The starting design is an 84-residue minibinder directed at a phage tail fibre protein N-terminal domain-containing protein.

Target sequence: MATKSVITKIRRKKMAEASHTTGTVAKITHIALGSGGVNADGIVIVPLAENVALKKEVVRKPYTSSTKTSDTSYEYTIKLEEDELVGTFISEMALIDEDGDVVAFSNFLAKGKDETEVTFTIEDNY

Starting binder: SDEERELLELLRQMSERRRNVFYFAMKNEIALARGGEPEIFEPGERSTEEEKEEIFRIIREDPELRRLLLRFAKNYLEQYGRDQ

Backbone model:
């Protein structure tokens, strides 16, 4: 099943303000994961740009790594260790900036965390 | 029900280690559905036969929860591959 993603209204406001007035946009610093990205039938929910938080956040951490994937895109990765969140079904991600605002959501088919190390990746395309 | 039988068949296809984690995950999803708090998995934790029977007793009367857990089992197997 395909991933459903959105850039938030807050992010668009910040980008407009940066271009017009401030000259700078807050850096992306954290990834949050949650279990609310699917409905009761397990189908991926389309995230809404006006949302300000994950539906069911289970963890928020500094991203583990990032990689430039093109002139206009970066990829951010969060790692969960073997003993983190075991037995949790993760279905939503958020990119969080240094102000604590959600700048992007990505919902996907529920991924079960077992006792192995797992990474979650979100690509931020401009 | 047919969905219960399908869930049991999917559980049989998981490795013992992953099946154990999945039973724990089902217990937590049931707790969440009932307004409770999920537990944290402890190393070496195993569901007892009584706990497994209780999980199936609960979902027998809750087709929506049963359908959700069935889909989670399918995704879990696809994610980690089927074991024999």
């Amino acid at each position: 099943m395909a991933t459903k993603s959105v850039i938030t209204k807050i992010r668009r406001k910040k980008m407009a303000e940066a271009s017009h007035t401030t000259g700078t946009v807050a850096k992306i610093t954290h990834i949050a994961l949650g279990s609310g990205g699917v409905n009761a039938d397990g189908i991926v929910i389309v995230p809404l740009a006006e949302n300000v938080a994950l539906k069911k956040e289970v963890v928020r951490k500094p991203y583990t790594s990032s990689t430039k994937t093109s002139d206009t895109s970066y990829e951010y990765t969060i790692k969960l260790e073997e003993d983190e969140l075991v037995g949790t079904f993760i279905s939503e991600m958020a990119l969080i900036d240094e102000d604590g605002d959600v700048v992007a959501f990505s919902n996907f088919l529920a991924k079960g965390k077992d006792e192995t190390e797992v990474t979650f990746t979100i690509e931020d395309n401009y | 029900s047919d969905e219960e039988r399908e869930l049991l068949e999917l559980l049989r296809q998981m490795s013992e280690r992953r099946r154990n984690v999945f039973y724990f995950a089902m217990k937590n999803e049931i707790a969440l559905a009932r307004g409770g708090e999920p537990e944290i998995f402890e190393p070496g934790e195993r569901s007892t036969e009584e706990e497994k029977e209780e999980i199936f007793r609960i979902i027998r009367e809750d087709p929506e929860l049963r359908r959700l857990l069935l889909r989670f089992a399918k995704n879990y197997l696809e994610q980690y591959g089927r074991d024999q």

The binder rests mainly on its second and fourth helices. Helix 2 covers target Val86, Gly87 and Phe89 and pairs arginines with target Asp114 and Glu115. Helix 4 and the tail after it reach the target loops around Asp41 and Asp114. All structures and binding effects here are model predictions, and experiments might show something different.

## Step 1: Phe24Met

Binder Phe24, on helix 2, lies against target Gly87. Compared with the start, Phe24Met ranks lower for predicted binding and is dropped. The variant cannot be placed reliably, so contacts offer no explanation.

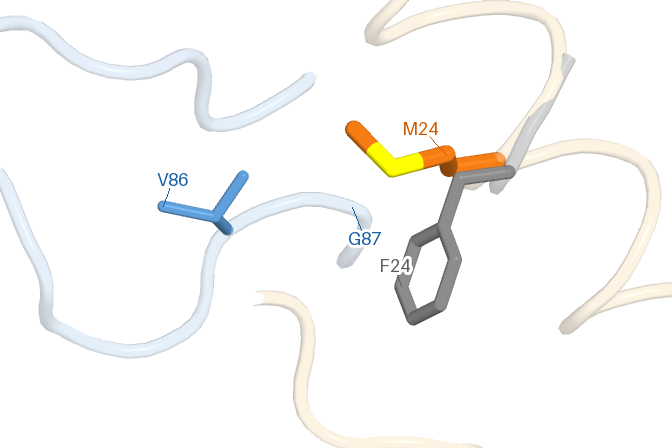
Phe24Met beside target Val86 and Gly87, with the old side chain gray, the new one orange and the target blue. Throughout, dashed lines are the polar contacts of just the one model drawn; the discussion ignores those that don't recur across predictions.

## Step 2: Arg18Asn/Val21Leu/Asn75Phe

On helix 2, Arg18 pairs with target Asp114, and Val21 touches target Val86 and Glu115. Asn75 on helix 4 grazes target Leu109 and Ala110. The predicted outcome is a steep decline in binding. No dependable pose emerges, and either lost charge pairing or added bulk could be responsible.

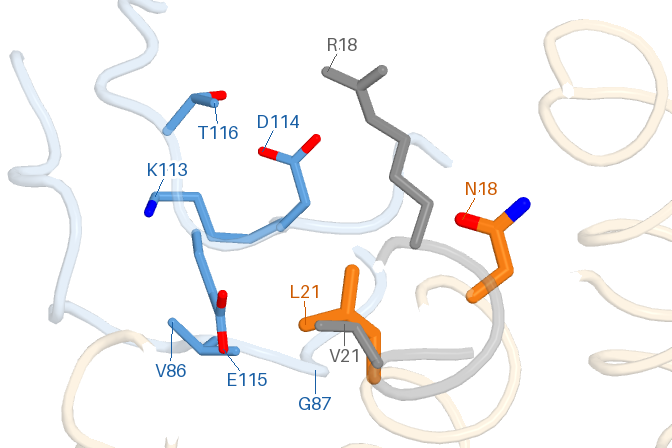
Val21Leu and Arg18Asn near target Val86, Asp114 and Glu115.

## Step 3: Glu64Trp/Arg67Lys/Phe72Trp

Along helix 4, Glu64 touches target Ala40, Arg67 pairs with target Asp41, and Phe72 nestles among target Val38, Phe89 and Ala110. Following these replacements, the modelled complex shows greatly impaired binding and an uncertain geometry. Tryptophan may be too large at position 72, though its effect is not isolated.

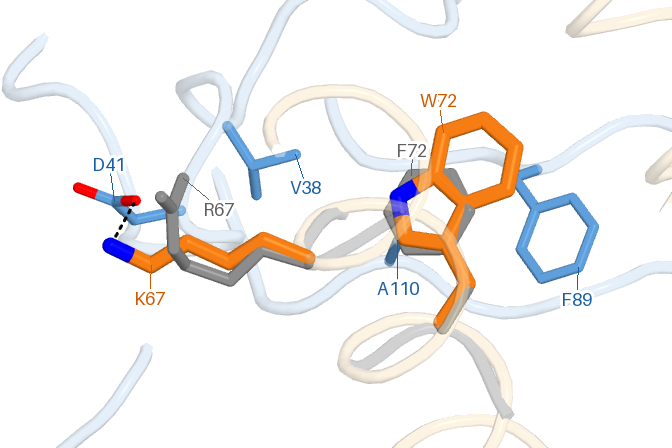
Phe72Trp and Arg67Lys with target Val38, Asp41, Phe89 and Ala110.

## Step 4: Pro38Val/Asn75Leu/Tyr80Lys

The binder's loop residue Pro38 has no steady partner, and Asn75 grazes target Leu109 and Ala110. In the tail, Tyr80 hydrogen-bonds to target Asp114 and the Gly112 backbone. The variant ranks far higher for predicted binding and becomes the best design so far.

Binder Val38 now meets target Thr88, while Leu75 and Lys80 only brush target Ala110 and Asp114, respectively. Binder Asn28 gains a hydrogen bond to the target's Gly87 backbone, although binder Arg18 loses its salt bridge and Arg71 its hydrogen bond. The new loop contact may help seat the binder, but no single replacement can take the credit.

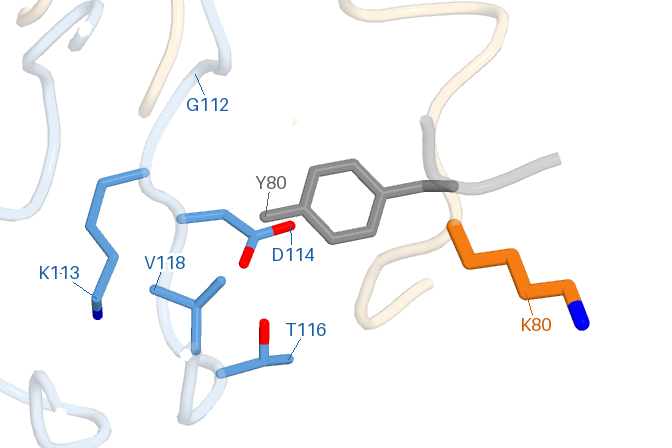
Tyr80Lys near target Gly112, Asp114 and Thr116.

## Step 5: Ala25Arg/Glu54Arg/Glu64Lys

Ala25 on helix 2 fits against target Gly87 and Phe89, Glu54 on helix 3 has no lasting contact, and Glu64 touches target Ala40. The computed result is a large drop in binding, with no reliable pose. Arginine plausibly overfills the space that alanine occupies.

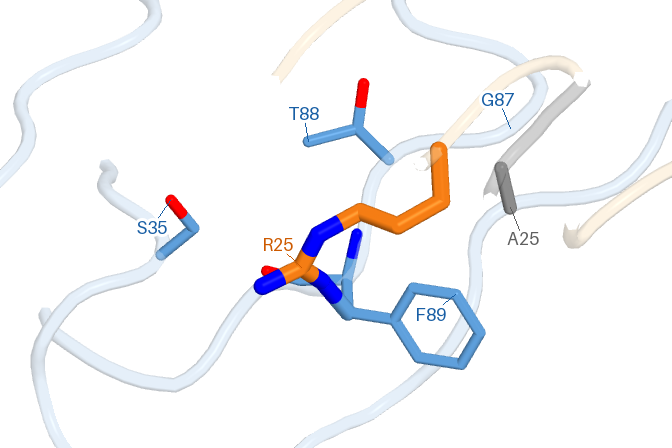
Ala25Arg beside target Gly87, Thr88 and Phe89.

## Step 6: Phe72Asn

Binder Phe72 sits among target Val38, Phe89 and Ala110. After Phe72Asn, the complex shows weaker predicted binding. Asparagine keeps only the Phe89 contact, suggesting that a small polar group covers this hydrophobic patch poorly. A new contact between binder Leu32 and target Val58 does not compensate.

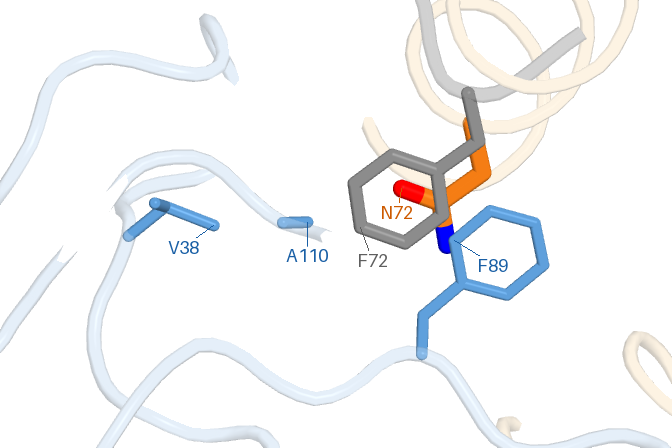
Phe72Asn with target Val38, Phe89 and Ala110.

## Step 7: Glu29Trp

Glu29 on helix 2 lightly touches target Ser35 and Phe89. Against the best design so far, Glu29Trp ranks far lower for predicted binding. Its placement is uncertain, but a bulky ring may crowd this spot, and it removes a negative charge near target Lys56.

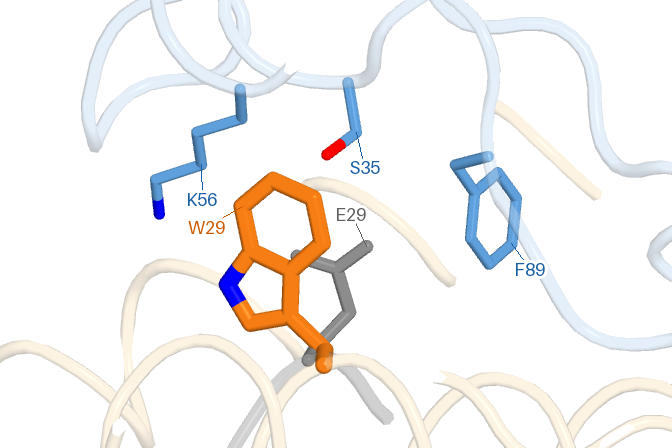
Glu29Trp near target Ser35, Lys56 and Phe89.

## Step 8: Arg71Asn

Arg71 on helix 4 now only skims target Asp41 and Gly42. The predicted outcome of Arg71Asn is an improvement in binding, and it is carried forward. Asn71 hydrogen-bonds to the target's Ala40 backbone and rests against Asp41. Elsewhere, binder Glu29 pairs with target Lys56, and binder Leu32 meets target Val58. A short amide seems to suit this loop's backbone better than a long, flexible arginine, perhaps letting helix 2 settle too.

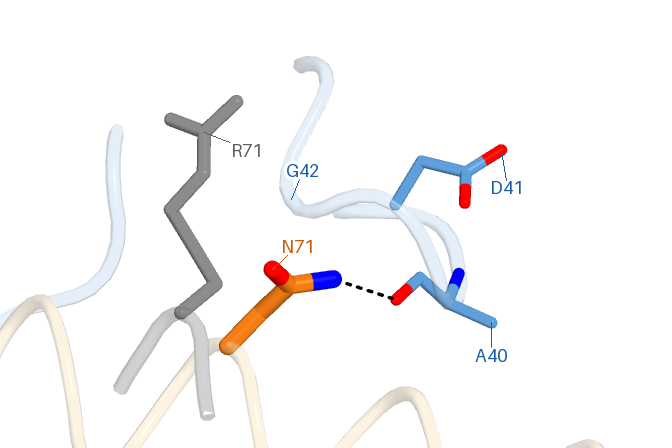
Arg71Asn beside target Ala40, Asp41 and Gly42.

## Step 9: Phe24Leu/Leu32Met/Phe41Ile

On helix 2, Phe24 grazes target Val86 and Gly87, and Leu32 touches target Val58. The loop residue Phe41 covers target Val86 and Glu115. With these replacements, modelled binding is much impaired. All three new side chains make only glancing contact, and binder Val38 leaves target Thr88, suggesting that this whole edge loosens.

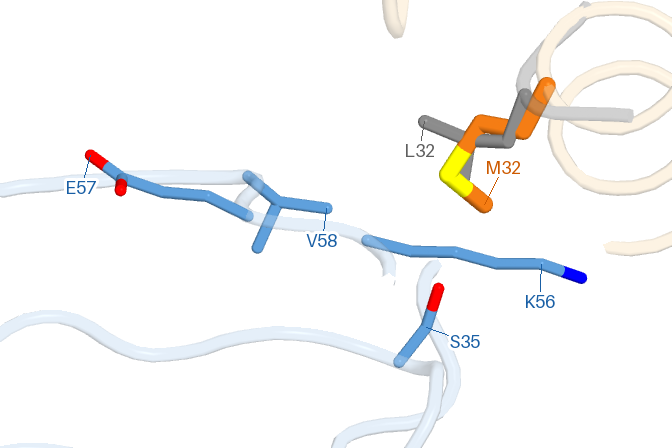
Leu32Met near target Ser35, Lys56 and Val58.

## Step 10: Ala25Ser/Phe72Pro/Gln84Tyr

Binder Ala25 and Phe72 both touch target Phe89, while the terminal Gln84 has no steady partner. The variant ranks far lower for predicted binding and lacks a trustworthy pose. Proline is a likely culprit, since it removes the aromatic ring and tends to disrupt helices.

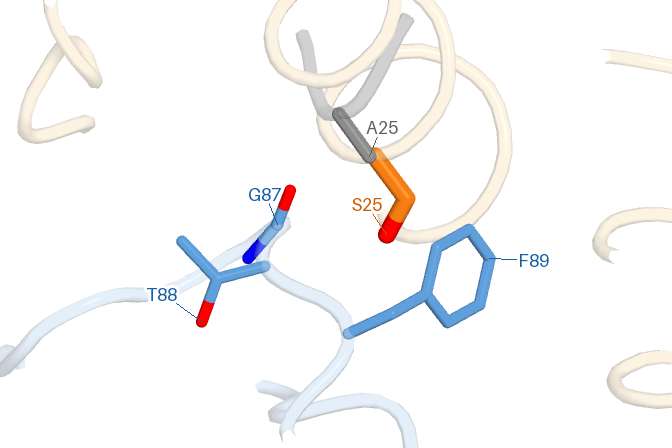
Ala25Ser beside target Gly87, Thr88 and Phe89.

## Step 11: Ala25Arg/Leu68Phe/Asn71Arg

Binder Ala25 lies against target Gly87 and Phe89, while Leu68 and Asn71 on helix 4 engage target Ala40. The result is a sharp decline in computed binding. The pose is unresolved, but the variant undoes the favorable replacement of step 8 and may again crowd position 25.

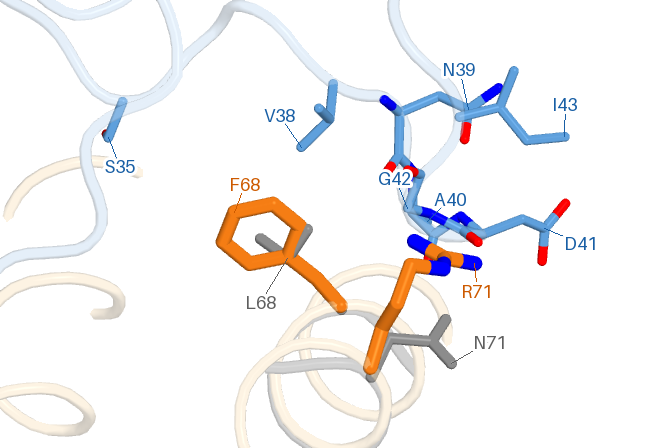
Leu68Phe and Asn71Arg, laid onto the earlier design's pose, near target Val38, Ala40 and Asp41.

## Step 12: Lys80Tyr

Binder Lys80 has no steady target contact at this stage. Following Lys80Tyr, the complex shows poorer predicted binding, so lysine stays. Tyrosine regains its hydrogen bond to the target's Gly112 backbone and touches Asp114, but binder Glu29 loses its salt bridge to target Lys56. Local gains may come at the expense of fit elsewhere.

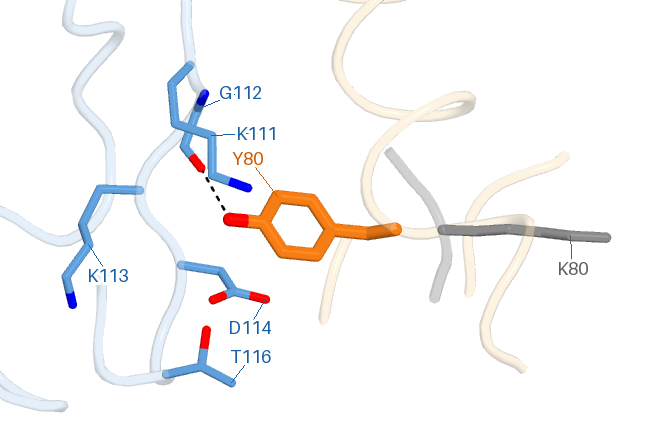
Lys80Tyr near target Gly112 and Asp114.

## Step 13: Glu29Lys/Gln79Lys/Arg82Lys

Binder Glu29 pairs with target Lys56. In the tail, Gln79 touches target Lys111 and bonds to the Gly112 backbone, while Arg82 has no stable partner. The variant ranks far lower for predicted binding, with no clear pose. Placing lysines near target lysines plausibly causes repulsion.

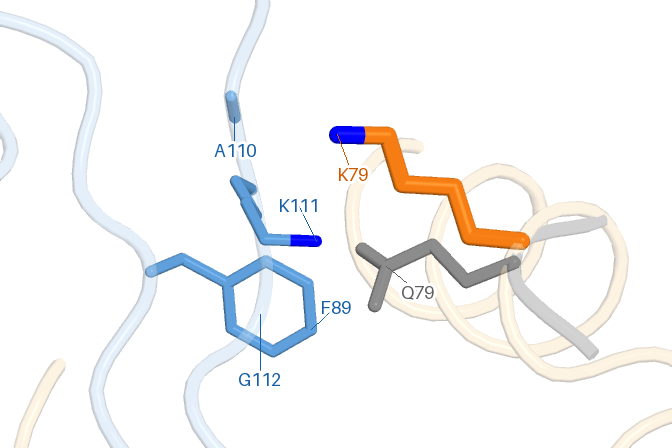
Gln79Lys, laid onto the earlier design's pose, near target Lys111 and Gly112.

## Step 14: Arg17Lys/Asn28Tyr/Phe72Glu

On helix 2, Arg17 pairs with target Glu115 and Asn28 bonds to the target's Gly87 backbone. Binder Phe72 covers the hydrophobic patch. The predicted outcome is a large loss of binding. Lys17 only grazes target Glu115, Tyr28 trades the hydrogen bond for contact with target Thr88, and Glu72 retains just target Phe89. Binder positions 29, 32 and 38 also lose contacts. A charge on the nonpolar patch probably contributes.

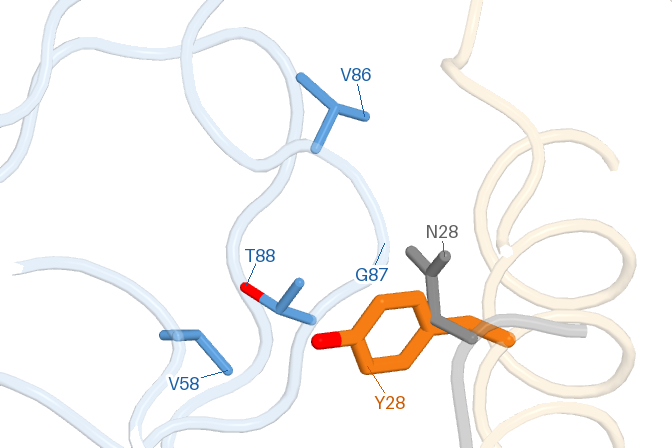
Asn28Tyr near target Val58, Gly87 and Thr88.

## Step 15: Glu29Asn/Asp83Lys/Gln84Ile

Binder Glu29 pairs with target Lys56, whereas the tail's Asp83 and Gln84 make no lasting contact. After these replacements, modelled binding is much weaker. Asn29 merely brushes target Phe89, and binder Leu32 leaves target Val58. The new tail residues remain unengaged, so the lost salt bridge is the likeliest cause.

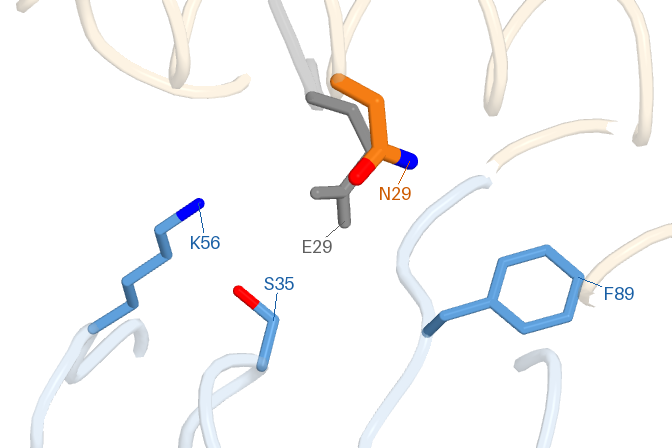
Glu29Asn with target Ser35, Lys56 and Phe89.

## Step 16: Arg17Asn/Phe72Ile/Gln84Tyr

Binder Arg17 pairs with target Glu115, Phe72 occupies the hydrophobic patch, and Gln84 is unengaged. The variant ranks far below the best design so far for predicted binding. It cannot be positioned with confidence, though losing both a charge pair and an aromatic ring could explain the fall.

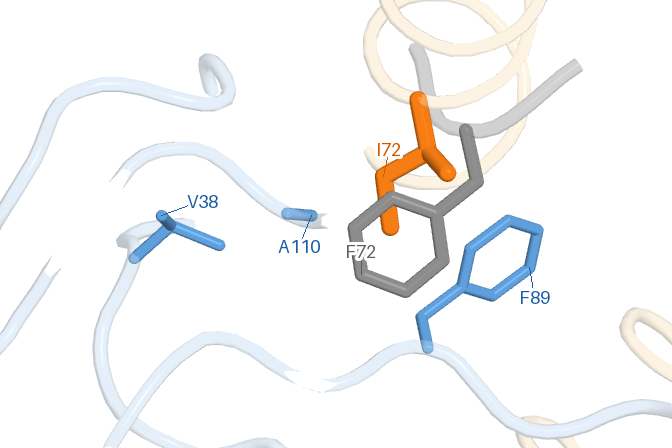
Phe72Ile among target Val38, Phe89 and Ala110.

## Step 17: Phe24Ala/Glu64Ala/Asp83Leu

Binder Phe24 skims target Val86 and Gly87, Glu64 skims target Ala40, and Asp83 has no steady partner. The computed outcome is essentially no change in binding, and the variant is not kept. Both alanines touch lightly and Leu83 stays free, suggesting that the original side chains add little here.

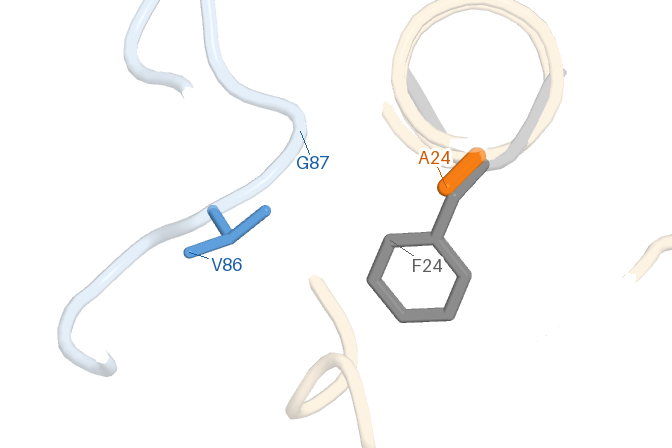
Phe24Ala beside target Val86 and Gly87.

## Step 18: Phe24Leu/Phe41Tyr/Tyr76Phe

Binder Phe24 grazes target Val86 and Gly87, Phe41 covers target Val86 and Glu115, and Tyr76 on helix 4 touches target Phe89 and Asp114. Following these replacements, the complex shows improved predicted binding, and all three are kept.

Leu24 settles against target Gly87, Tyr41 keeps the ring's contacts while adding a hydrogen bond to target Glu115, and Phe76 also reaches target Gly112. Phe24Leu appeared in the unsuccessful step 9 too, so its companions seem to matter, possibly including whether position 41 stays aromatic.

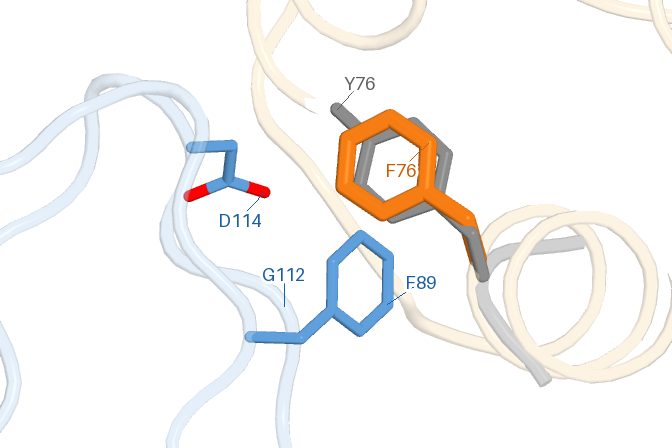
Tyr76Phe with target Phe89, Gly112 and Asp114.

## Step 19: Phe22Tyr

Phe22 on helix 2 rests against target Phe89. Phe22Tyr ranks about equally for predicted binding and is not adopted. Tyrosine keeps the same contact, so its hydroxyl appears to add little. Binder Val21 gains contact with target Glu115, while binder Arg82 loses target Thr116.

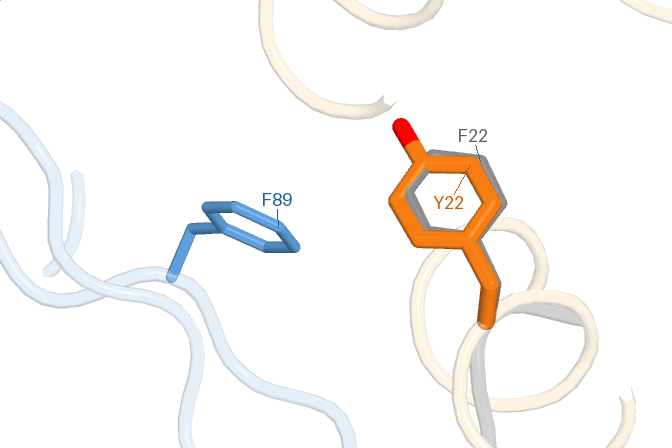
Phe22Tyr beside target Phe89.

## What the target wants

The best design overall comes from step 18 and ranks far above the start for predicted binding, with a confidently modelled interface. It carries Phe24Leu/Pro38Val/Phe41Tyr/Arg71Asn/Asn75Leu/Tyr76Phe/Tyr80Lys.

Final binder: SDEERELLELLRQMSERRRNVFYLAMKNEIALARGGEVEIYEPGERSTEEEKEEIFRIIREDPELRRLLLNFAKLFLEQKGRDQ

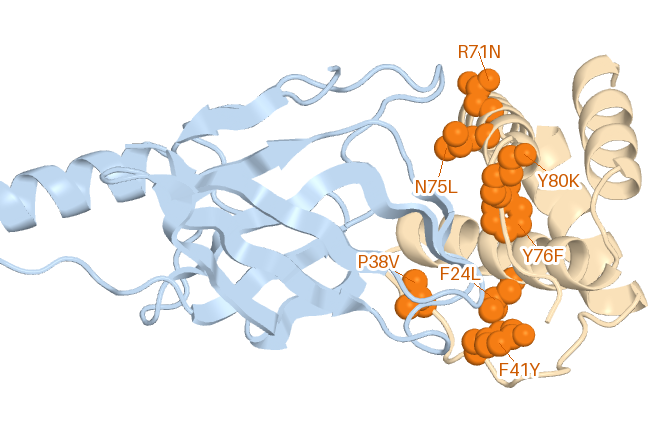
The final complex, with the target pale blue, the binder pale orange and side chains that differ from the start as orange spheres.

The predictions favor a hydrophobic cluster around target Phe89, built from binder Phe72, a small Ala25, an aromatic residue at 22, Leu75 and Phe76. Beside it, binder Leu32, Val38 and Tyr41 cover target Val58, Thr88 and Val86, respectively. Several of these were changed only in groups, so their individual worth is uncertain.

Around this core, the predictions favor matched polar partners: an acid at binder position 29 for target Lys56, arginines at 17 and 67 for target Glu115 and Asp41, and short amides at 28 and 71 for the target backbone. They disfavor giving up Phe72 or the charge at 29, restoring Arg71 or Tyr80, and probably adding bulk at 25.